Editing an antibody Fv against a bacterial thioredoxin-like protein

The target, a bacterial thioredoxin-like fold domain-containing protein: MKILVFSKKDISVIEENYLKDFYDTLQRDNYEVVPVDTEEVDGIAKAEIYDIYSTPSVVVTTNDGTFIQGWKGEIPPLSEVKYYLLT

The starting Fv, heavy and light variable domains: VH: QVQLQQSGPGLVKPSQTLSLTCGISGDSISKNFVRWNWLRQSPSRGLEWLGRTLYQISWKNDYAVSMKSRITINPDTSRNQFSLQLNSVTPEDTAVYYCARLHHNPDEVYPRGMDVWGRGTLVTVSS VL: QSVLTQPPSASGTPGQRVTISCSGSSSNIGSFLVNWYQQVPGKPPKLLIYYNSYRPSGVSDRFSGSKSGTSASLAISGLQSEDEADYYCEAADSSRPGRVFGGGTKLTVL

The predicted pose of the binder on its target:
Amino acid sequence: MKILVFSKKDISVIEENYLKDFYDTLQRDNYEVVPVDTEEVDGIAKAEIYDIYSTPSVVVTTNDGTFIQGWKGEIPPLSEVKYYLLT
Amino acid sequence: QVQLQQSGPGLVKPSQTLSLTCGISGDSISKNFVRWNWLRQSPSRGLEWLGRTLYQISWKNDYAVSMKSRITINPDTSRNQFSLQLNSVTPEDTAVYYCARLHHNPDEVYPRGMDVWGRGTLVTVSS
Amino acid sequence: QSVLTQPPSASGTPGQRVTISCSGSSSNIGSFLVNWYQQVPGKPPKLLIYYNSYRPSGVSDRFSGSKSGTSASLAISGLQSEDEADYYCEAADSSRPGRVFGGGTKLTVL
């Protein structure tokens, strides 16, 4: 399972701290958390693959990149994300 | 190799329903990361996106805002095809209609645009 | 009117370099990838450039694409008579579903 986190470089301090908790918790549990910078060409390409038109956004995928769940224009609570990681 | 075969009538009367079908060979309509589109082209409007269907856990359809009240796109997994229905047509709906594949495979470094097109179907709306 | 703006026509002589512009906004070209299509009369569009600047297999390296800000450009070097076609730019747009297109540029080879 992968967790893609779509964001711009200029995010609020509150969002930055929340994302840090998000990364730290999920990485401790051995989940792959992938930051995606939507200001970079490769980040734009990944956003287009998952129909991400606004940031911040979060997408959970299989290891081969198949879409499982997405939160578009928001960062969800960790509990909502973890629900989809438990298979 | 992927091919798209279009079928449907070329003449439709005003106020009736335009109905077209796009058959897919060499690919599956339920393939992940593939979007199945309908477009049209006329001298007055140029190339215009109408809508698409894709399979992502479930079937998801999106339509152009201008067409939303009149358009339906239906996937048919058993026949490996997808259809276009456009209700209440007027002469302004006269165009060449295309189906096209938009392929975004996350295993590829660079997502593609519309890489496979049907041959087109001229639909004339006239009494 | 098309959402993306292209010149309606362009021309050149064999061997010359021609560019075709495509102007958009922050909601489309400024935020998303640009594709280009070539359409020979009587045929469907053919993907020419994707991911701003990449060529599909079988497309000559005489074709190149670029993007800067909210504008994109298609360049054709070493112009040939078979390049005579219509050219369309295309991108996603954050304000609406689907793809938005340029109005097309008819290229004439003199």

The site includes a helical stretch from Val41 to Tyr50, the loop residues Asp51 to Tyr53, and a second loop, Asp64 to Phe67, leading into a strand at Ile68. It mixes hydrophobic side chains with acids such as Glu48 and Asp51.

Numbering is sequential along each chain, not by an antibody scheme. Binder residues are labelled heavy or light; unlabelled ones belong to the target. Nothing here is assayed: every structure and every effect on binding is a model's prediction. Each step edits the baseline, the best design so far.

1. Light Ser31 to Arg comes with light Leu33 to Ile. The serine grazes Ile44; the leucine lies against Ile44, Ala45 and Glu48, and its backbone hydrogen-bonds to Glu48. The variant is predicted to underperform the baseline and is dropped. It cannot be placed reliably on the target. Isoleucine's early branch may fit the helix poorly, or arginine may crowd it.

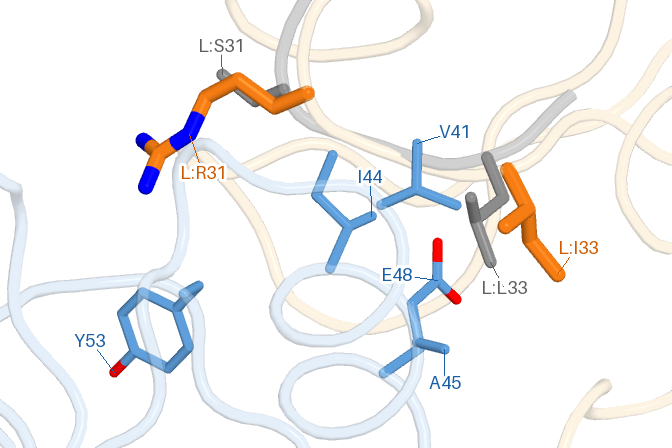
Light Ser31 to Arg and light Leu33 to Ile near Ile44, Ala45 and Glu48, with old side chains gray, new ones orange and target residues blue. These views use one predicted model apiece and draw its polar contacts as dashes; a bond that most other predictions lack is treated as absent in the text.

2. Light Leu33 to Arg is paired with light Tyr51 to Ile. Both old residues meet the helix, the tyrosine touching Val41 and Ala45 and hydrogen-bonding to Asp42. The edits leave the predicted hold looser, so the baseline stays. No dependable pose emerges, but a charge on a hydrophobic patch and a lost hydroxyl are both plausible costs.

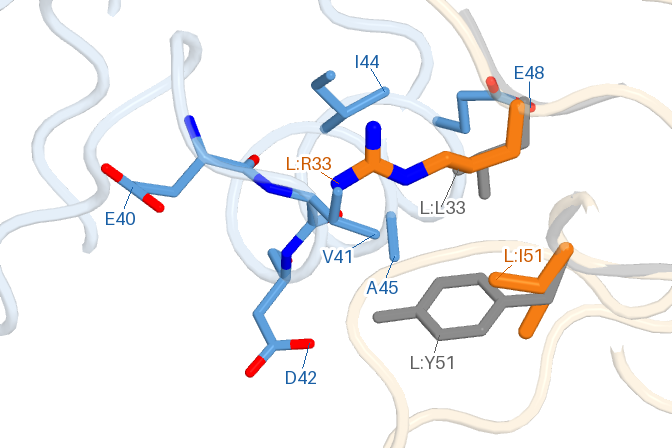
Light Leu33 to Arg and light Tyr51 to Ile, overlaid on the baseline pose near Val41, Asp42, Ala45 and Glu48.

3. Heavy Ile57 to Val shortens a CDR-H2 side chain resting on Ile68. When it is introduced, predicted binding improves, and this becomes the baseline. Valine keeps Ile68 and also reaches Phe67, perhaps because its smaller size lets the loop settle closer.

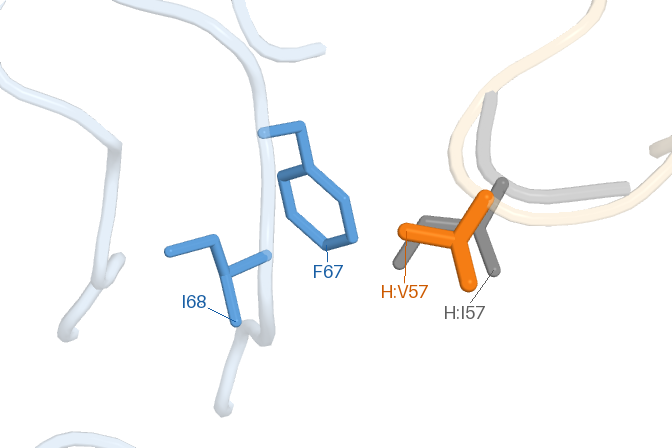
Heavy Ile57 to Val beside Phe67 and Ile68.

4. Heavy Arg35 to Lys joins heavy Gln56 to Tyr. The arginine forms a salt bridge with Asp51 and a hydrogen bond to Ile49's backbone; the glutamine leans on Phe67. With these edits, the modelled grip is worse, and the pair is discarded. The pose is uncertain, so contacts cannot tell us which edit is responsible.

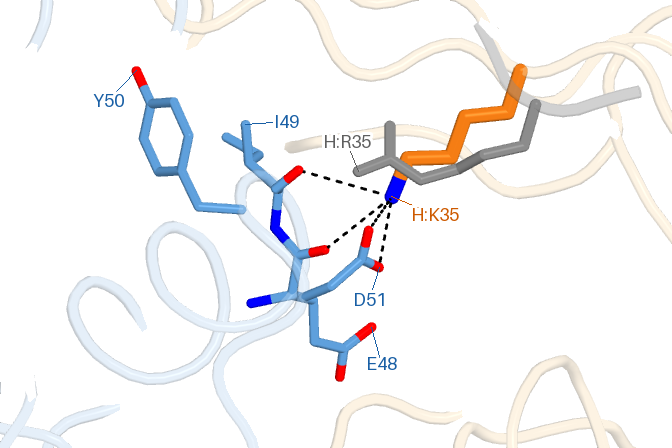
Heavy Arg35 to Lys near Glu48, Ile49, Tyr50 and Asp51.

5. Heavy His104 to Met changes a CDR-H3 residue touching Ile49. Under this edit, predicted binding is essentially unaffected, and the baseline stands. Methionine meets both Glu48 and Ile49, but the wider contact brings no evident benefit.

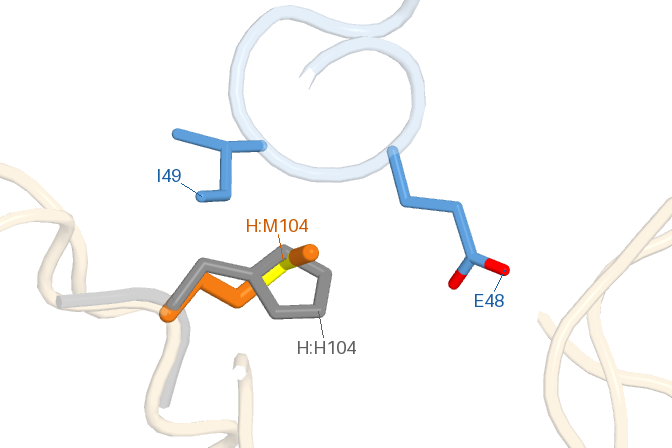
Heavy His104 to Met beside Glu48 and Ile49.

6. Heavy Leu102 to Met alters a CDR-H3 position with no lasting target contact. For this binder, the edit is computed to be neutral and is not kept. Methionine also stays clear of the target, as one might expect of a conservative swap there.

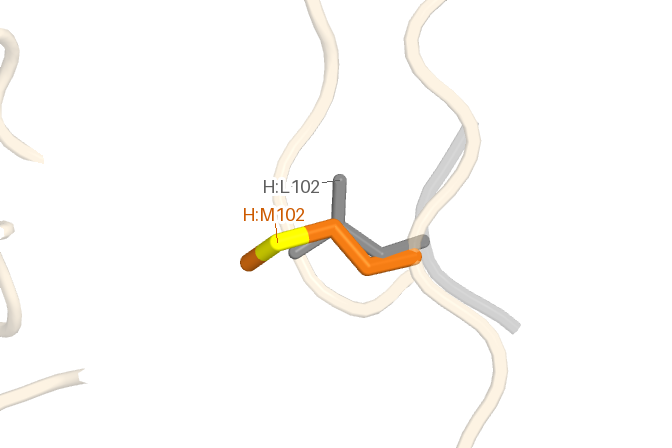
Heavy Leu102 to Met, with no target residue close enough to draw.

7. Heavy Arg35 to Lys returns, now with heavy His103 to Tyr. The arginine engages Asp51 and Ile49; the histidine has no steady partner on the target. The variant is predicted to outperform the baseline and replaces it. Lysine keeps both interactions and adds a hydrogen bond to Glu48's backbone, while the tyrosine stays off the target. Elsewhere, heavy Asn32 gains a hydrogen bond to Thr66, though heavy Val57 loses Phe67 and heavy Pro111 loses Ile49. Lysine's compact charged tip may suit these backbone carbonyls, but neither edit is isolated. In hindsight, heavy Gln56 to Tyr is the likelier problem in step 4.

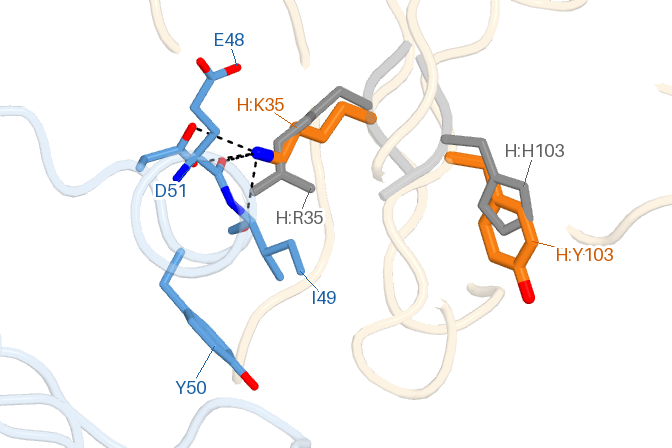
Heavy Arg35 to Lys and heavy His103 to Tyr, with Glu48, Ile49, Tyr50 and Asp51.

8. Heavy Phe33 to Gln accompanies light Ala92 to His. The phenylalanine covers Gly65 and Thr66; the alanine touches Tyr53. The edits leave the predicted hold much looser, and neither is kept. Histidine retains Tyr53, while glutamine shifts to Tyr50 and Phe67, hydrogen-bonding to the latter's backbone. Heavy Asn32 trades its Thr66 bond for one to Phe67, heavy Lys35 loses its Ile49 bond, and light Phe32 leaves Glu48. The new hydrogen bonds apparently cannot pay for the disruption.

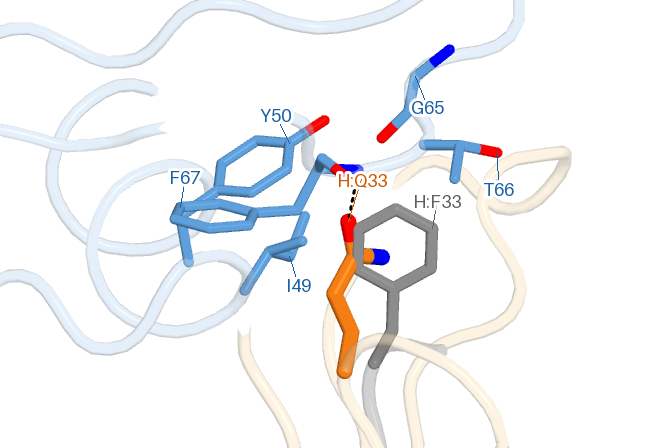
Heavy Phe33 to Gln near Tyr50, Gly65, Thr66 and Phe67, with the old binder overlaid on the new pose.

9. Heavy His104 to Met is combined with heavy Arg112 to Gly. The histidine touches Ile49; the arginine makes no consistent target contact. When both are introduced, predicted binding improves, giving a new baseline. Methionine again spans Glu48 and Ile49, glycine stays off the target, and heavy Pro111 loses Ala45. Since methionine alone is neutral in step 5, glycine may help by letting CDR-H3 relax, though the contacts do not explain the gain.

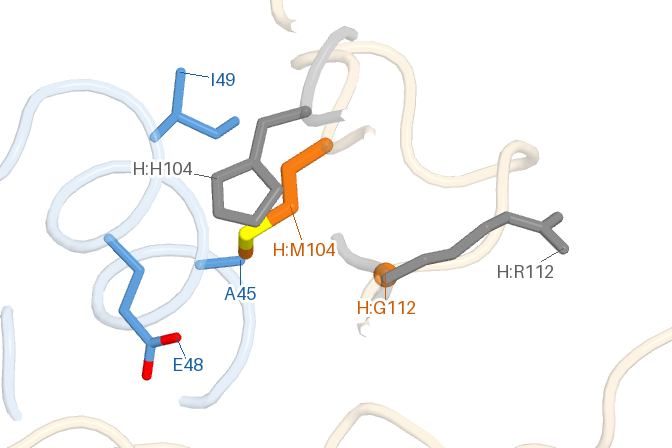
Heavy His104 to Met and heavy Arg112 to Gly, with Ala45, Glu48 and Ile49.

10. Heavy Phe33 to Met and light Phe32 to His replace rings that sit on Gly65 and Thr66, and on Glu48 and Tyr53, respectively. With them, the modelled grip is far worse, and the baseline holds. Methionine keeps only Gly65, and histidine only Tyr53. Heavy Lys35 loses its Ile49 bond, and heavy Asp62 approaches the like-charged Asp51. The broad nonpolar rings probably help seat the whole Fv.

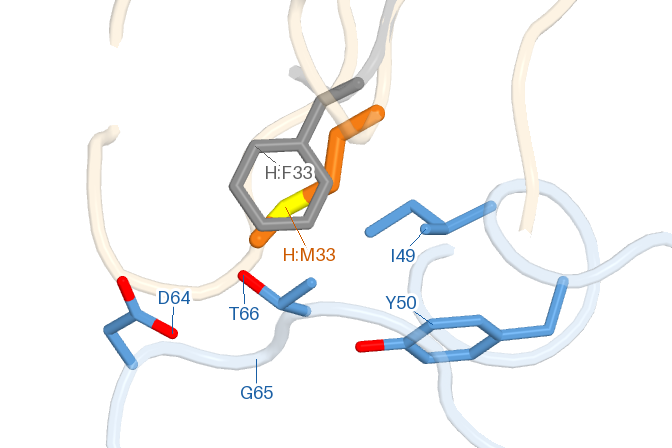
Heavy Phe33 to Met near Asp64, Gly65 and Thr66.

11. Heavy Asn32 to Leu comes with heavy Met104 to Phe. The asparagine hydrogen-bonds to Thr66; the methionine lies across Glu48 and Ile49. Under these edits, predicted binding is much worse, so both are dropped. Leucine, whose side chain cannot hydrogen-bond, only brushes Asp64 and Thr66. Phenylalanine keeps just Ile49, and light Leu33 stops nestling against Glu48. The lost bond and the rigid ring could each contribute.

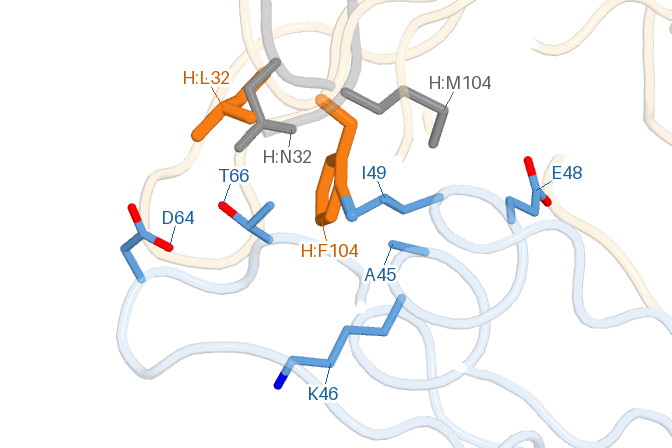
Heavy Asn32 to Leu and heavy Met104 to Phe near Glu48, Ile49, Asp64 and Thr66.

12. Heavy Lys35 to Arg and light Arg99 to Lys exchange the bases paired with Asp51 and Glu48, respectively. For this binder, the exchange is predicted to hinder binding and is not adopted. Both salt bridges survive, but the heavy arginine misses lysine's hydrogen bond to the Glu48 backbone. Geometry seems to matter beyond charge, although either edit could bear the cost.

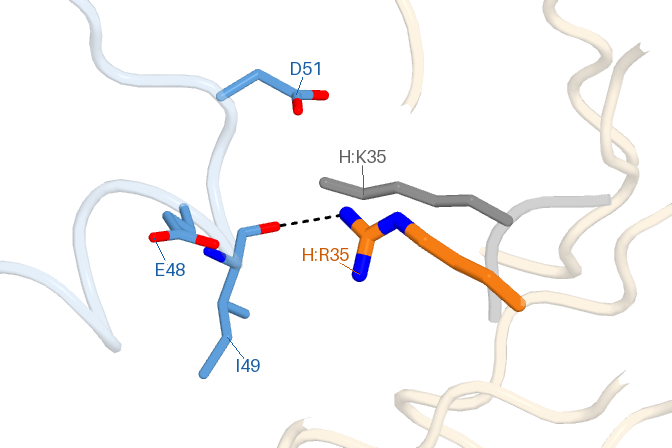
Heavy Lys35 to Arg near Glu48, Ile49 and Asp51.

13. Heavy Pro106 to Ala is paired with light Leu33 to Asn. The proline rests on Ile49; the leucine by now covers Val41, Ile44, Ala45 and Glu48. The variant is predicted to fall far below the baseline and is set aside. Its placement is unreliable, but both edits remove nonpolar surface facing the helix, a likely cause.

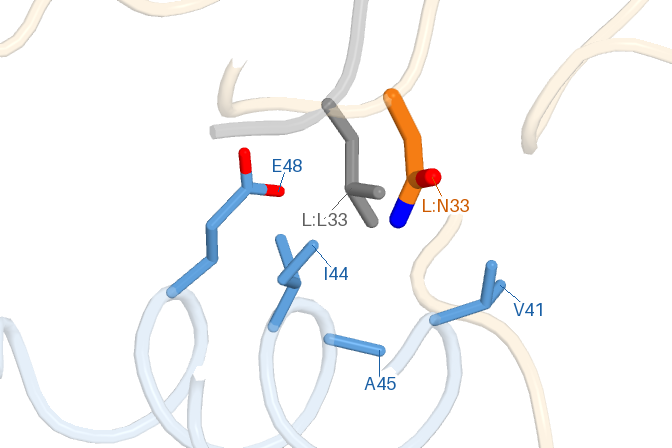
Light Leu33 to Asn near Val41, Ile44, Ala45 and Glu48.

14. Light Phe32 to Ile, alone, replaces the ring against Glu48 and Tyr53. It leaves the predicted hold looser, and the baseline remains. Isoleucine keeps Tyr53, which light Ser94 now also touches, but both it and light Leu33 lose side-chain contact with Glu48. Heavy Asp62 again nears Asp51. Hydrophobicity seems insufficient without the ring's reach.

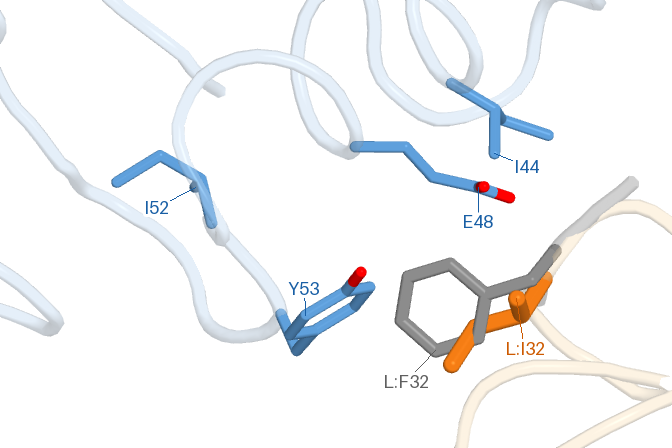
Light Phe32 to Ile near Glu48, Ile52 and Tyr53.

15. Heavy Asn105 to Lys joins light Leu33 to Gly. The asparagine skims Ile49; the leucine spans the helix from Val41 to Glu48. When these are introduced, predicted binding weakens sharply, and neither is retained. Lysine still only skims Ile49, while glycine has no steady contact. Heavy Lys35's Ile49 bond goes, as do the contacts of heavy Pro106 with Ile49 and light Phe32 with Glu48, despite new heavy-chain contacts along the helix. Removing the leucine probably lets the Fv shift.

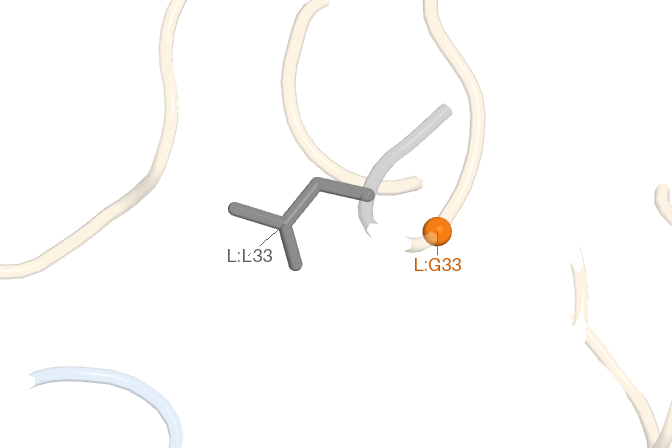
Light Leu33 to Gly, with the old binder overlaid on the new pose and no target residue drawn.

16. Heavy Pro106 to Ala, now alone, removes the ring resting on Ile49. With it, the modelled grip is worse, so proline stays. Alanine makes only glancing contact with Ile49, Tyr50 and Gly65. Proline likely supplies both packing and loop stiffness, and the larger drop in step 13 suggests that light Leu33 to Asn adds its own penalty.

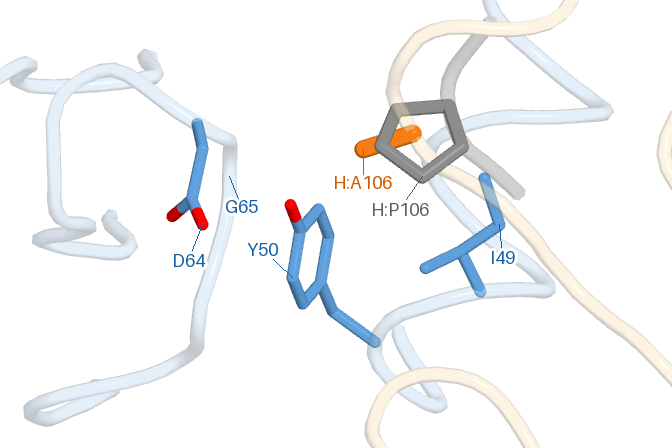
Heavy Pro106 to Ala near Ile49, Tyr50 and Gly65.

17. Light Leu33 to Tyr puts a larger, aromatic residue where leucine meets Val41, Ile44, Ala45 and Glu48. Under this edit, predicted binding is far worse, and the baseline is kept. No trustworthy pose is found; the ring is probably too bulky for this spot on the helix.

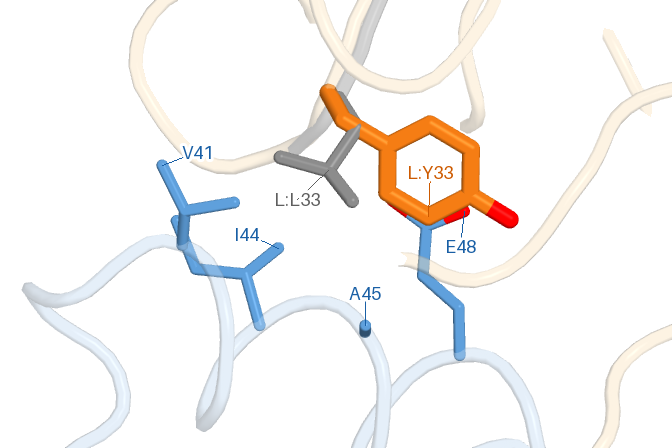
Light Leu33 to Tyr, overlaid on the baseline pose near Val41, Ile44, Ala45 and Glu48.

The best design overall is the baseline from step 9: VH: QVQLQQSGPGLVKPSQTLSLTCGISGDSISKNFVKWNWLRQSPSRGLEWLGRTLYQVSWKNDYAVSMKSRITINPDTSRNQFSLQLNSVTPEDTAVYYCARLYMNPDEVYPGGMDVWGRGTLVTVSS VL: QSVLTQPPSASGTPGQRVTISCSGSSSNIGSFLVNWYQQVPGKPPKLLIYYNSYRPSGVSDRFSGSKSGTSASLAISGLQSEDEADYYCEAADSSRPGRVFGGGTKLTVL

It carries heavy Arg35 to Lys, Ile57 to Val, His103 to Tyr, His104 to Met and Arg112 to Gly, with the light chain unchanged. It is predicted to bind far better than the start, with moderate confidence in the modelled interface.

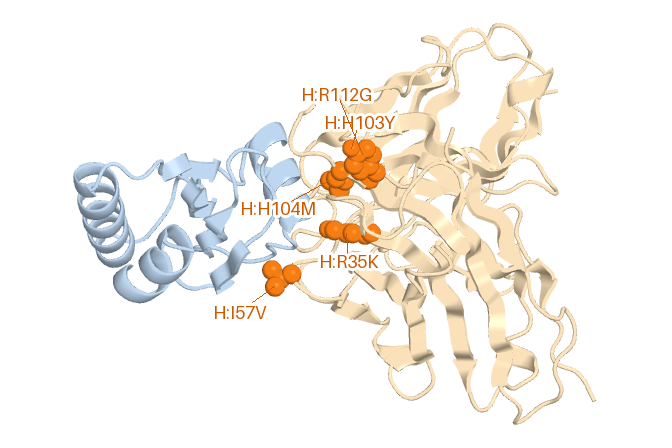
The final complex, with the target pale blue, the binder pale orange and side chains that differ from the start as orange spheres.

For this target, the predictions favor closely fitted nonpolar side chains along the helix: leucine at light 33, proline at heavy 106 against Ile49, and flexible methionine as an acceptable choice at heavy 104. They favor phenylalanine at light 32 across Glu48 and Tyr53, and small valine at heavy 57 by Ile68. With less direct evidence, they support phenylalanine at heavy 33 over Gly65 and Thr66, and asparagine at heavy 32 bonding to Thr66. The acids are met by positive charges: heavy Lys35 and heavy Arg52 at Asp51, and light Arg99 at Glu48. The predictions argue against replacing light Leu33, giving up either phenylalanine ring, trimming heavy Pro106, or letting a binder acid drift toward Asp51.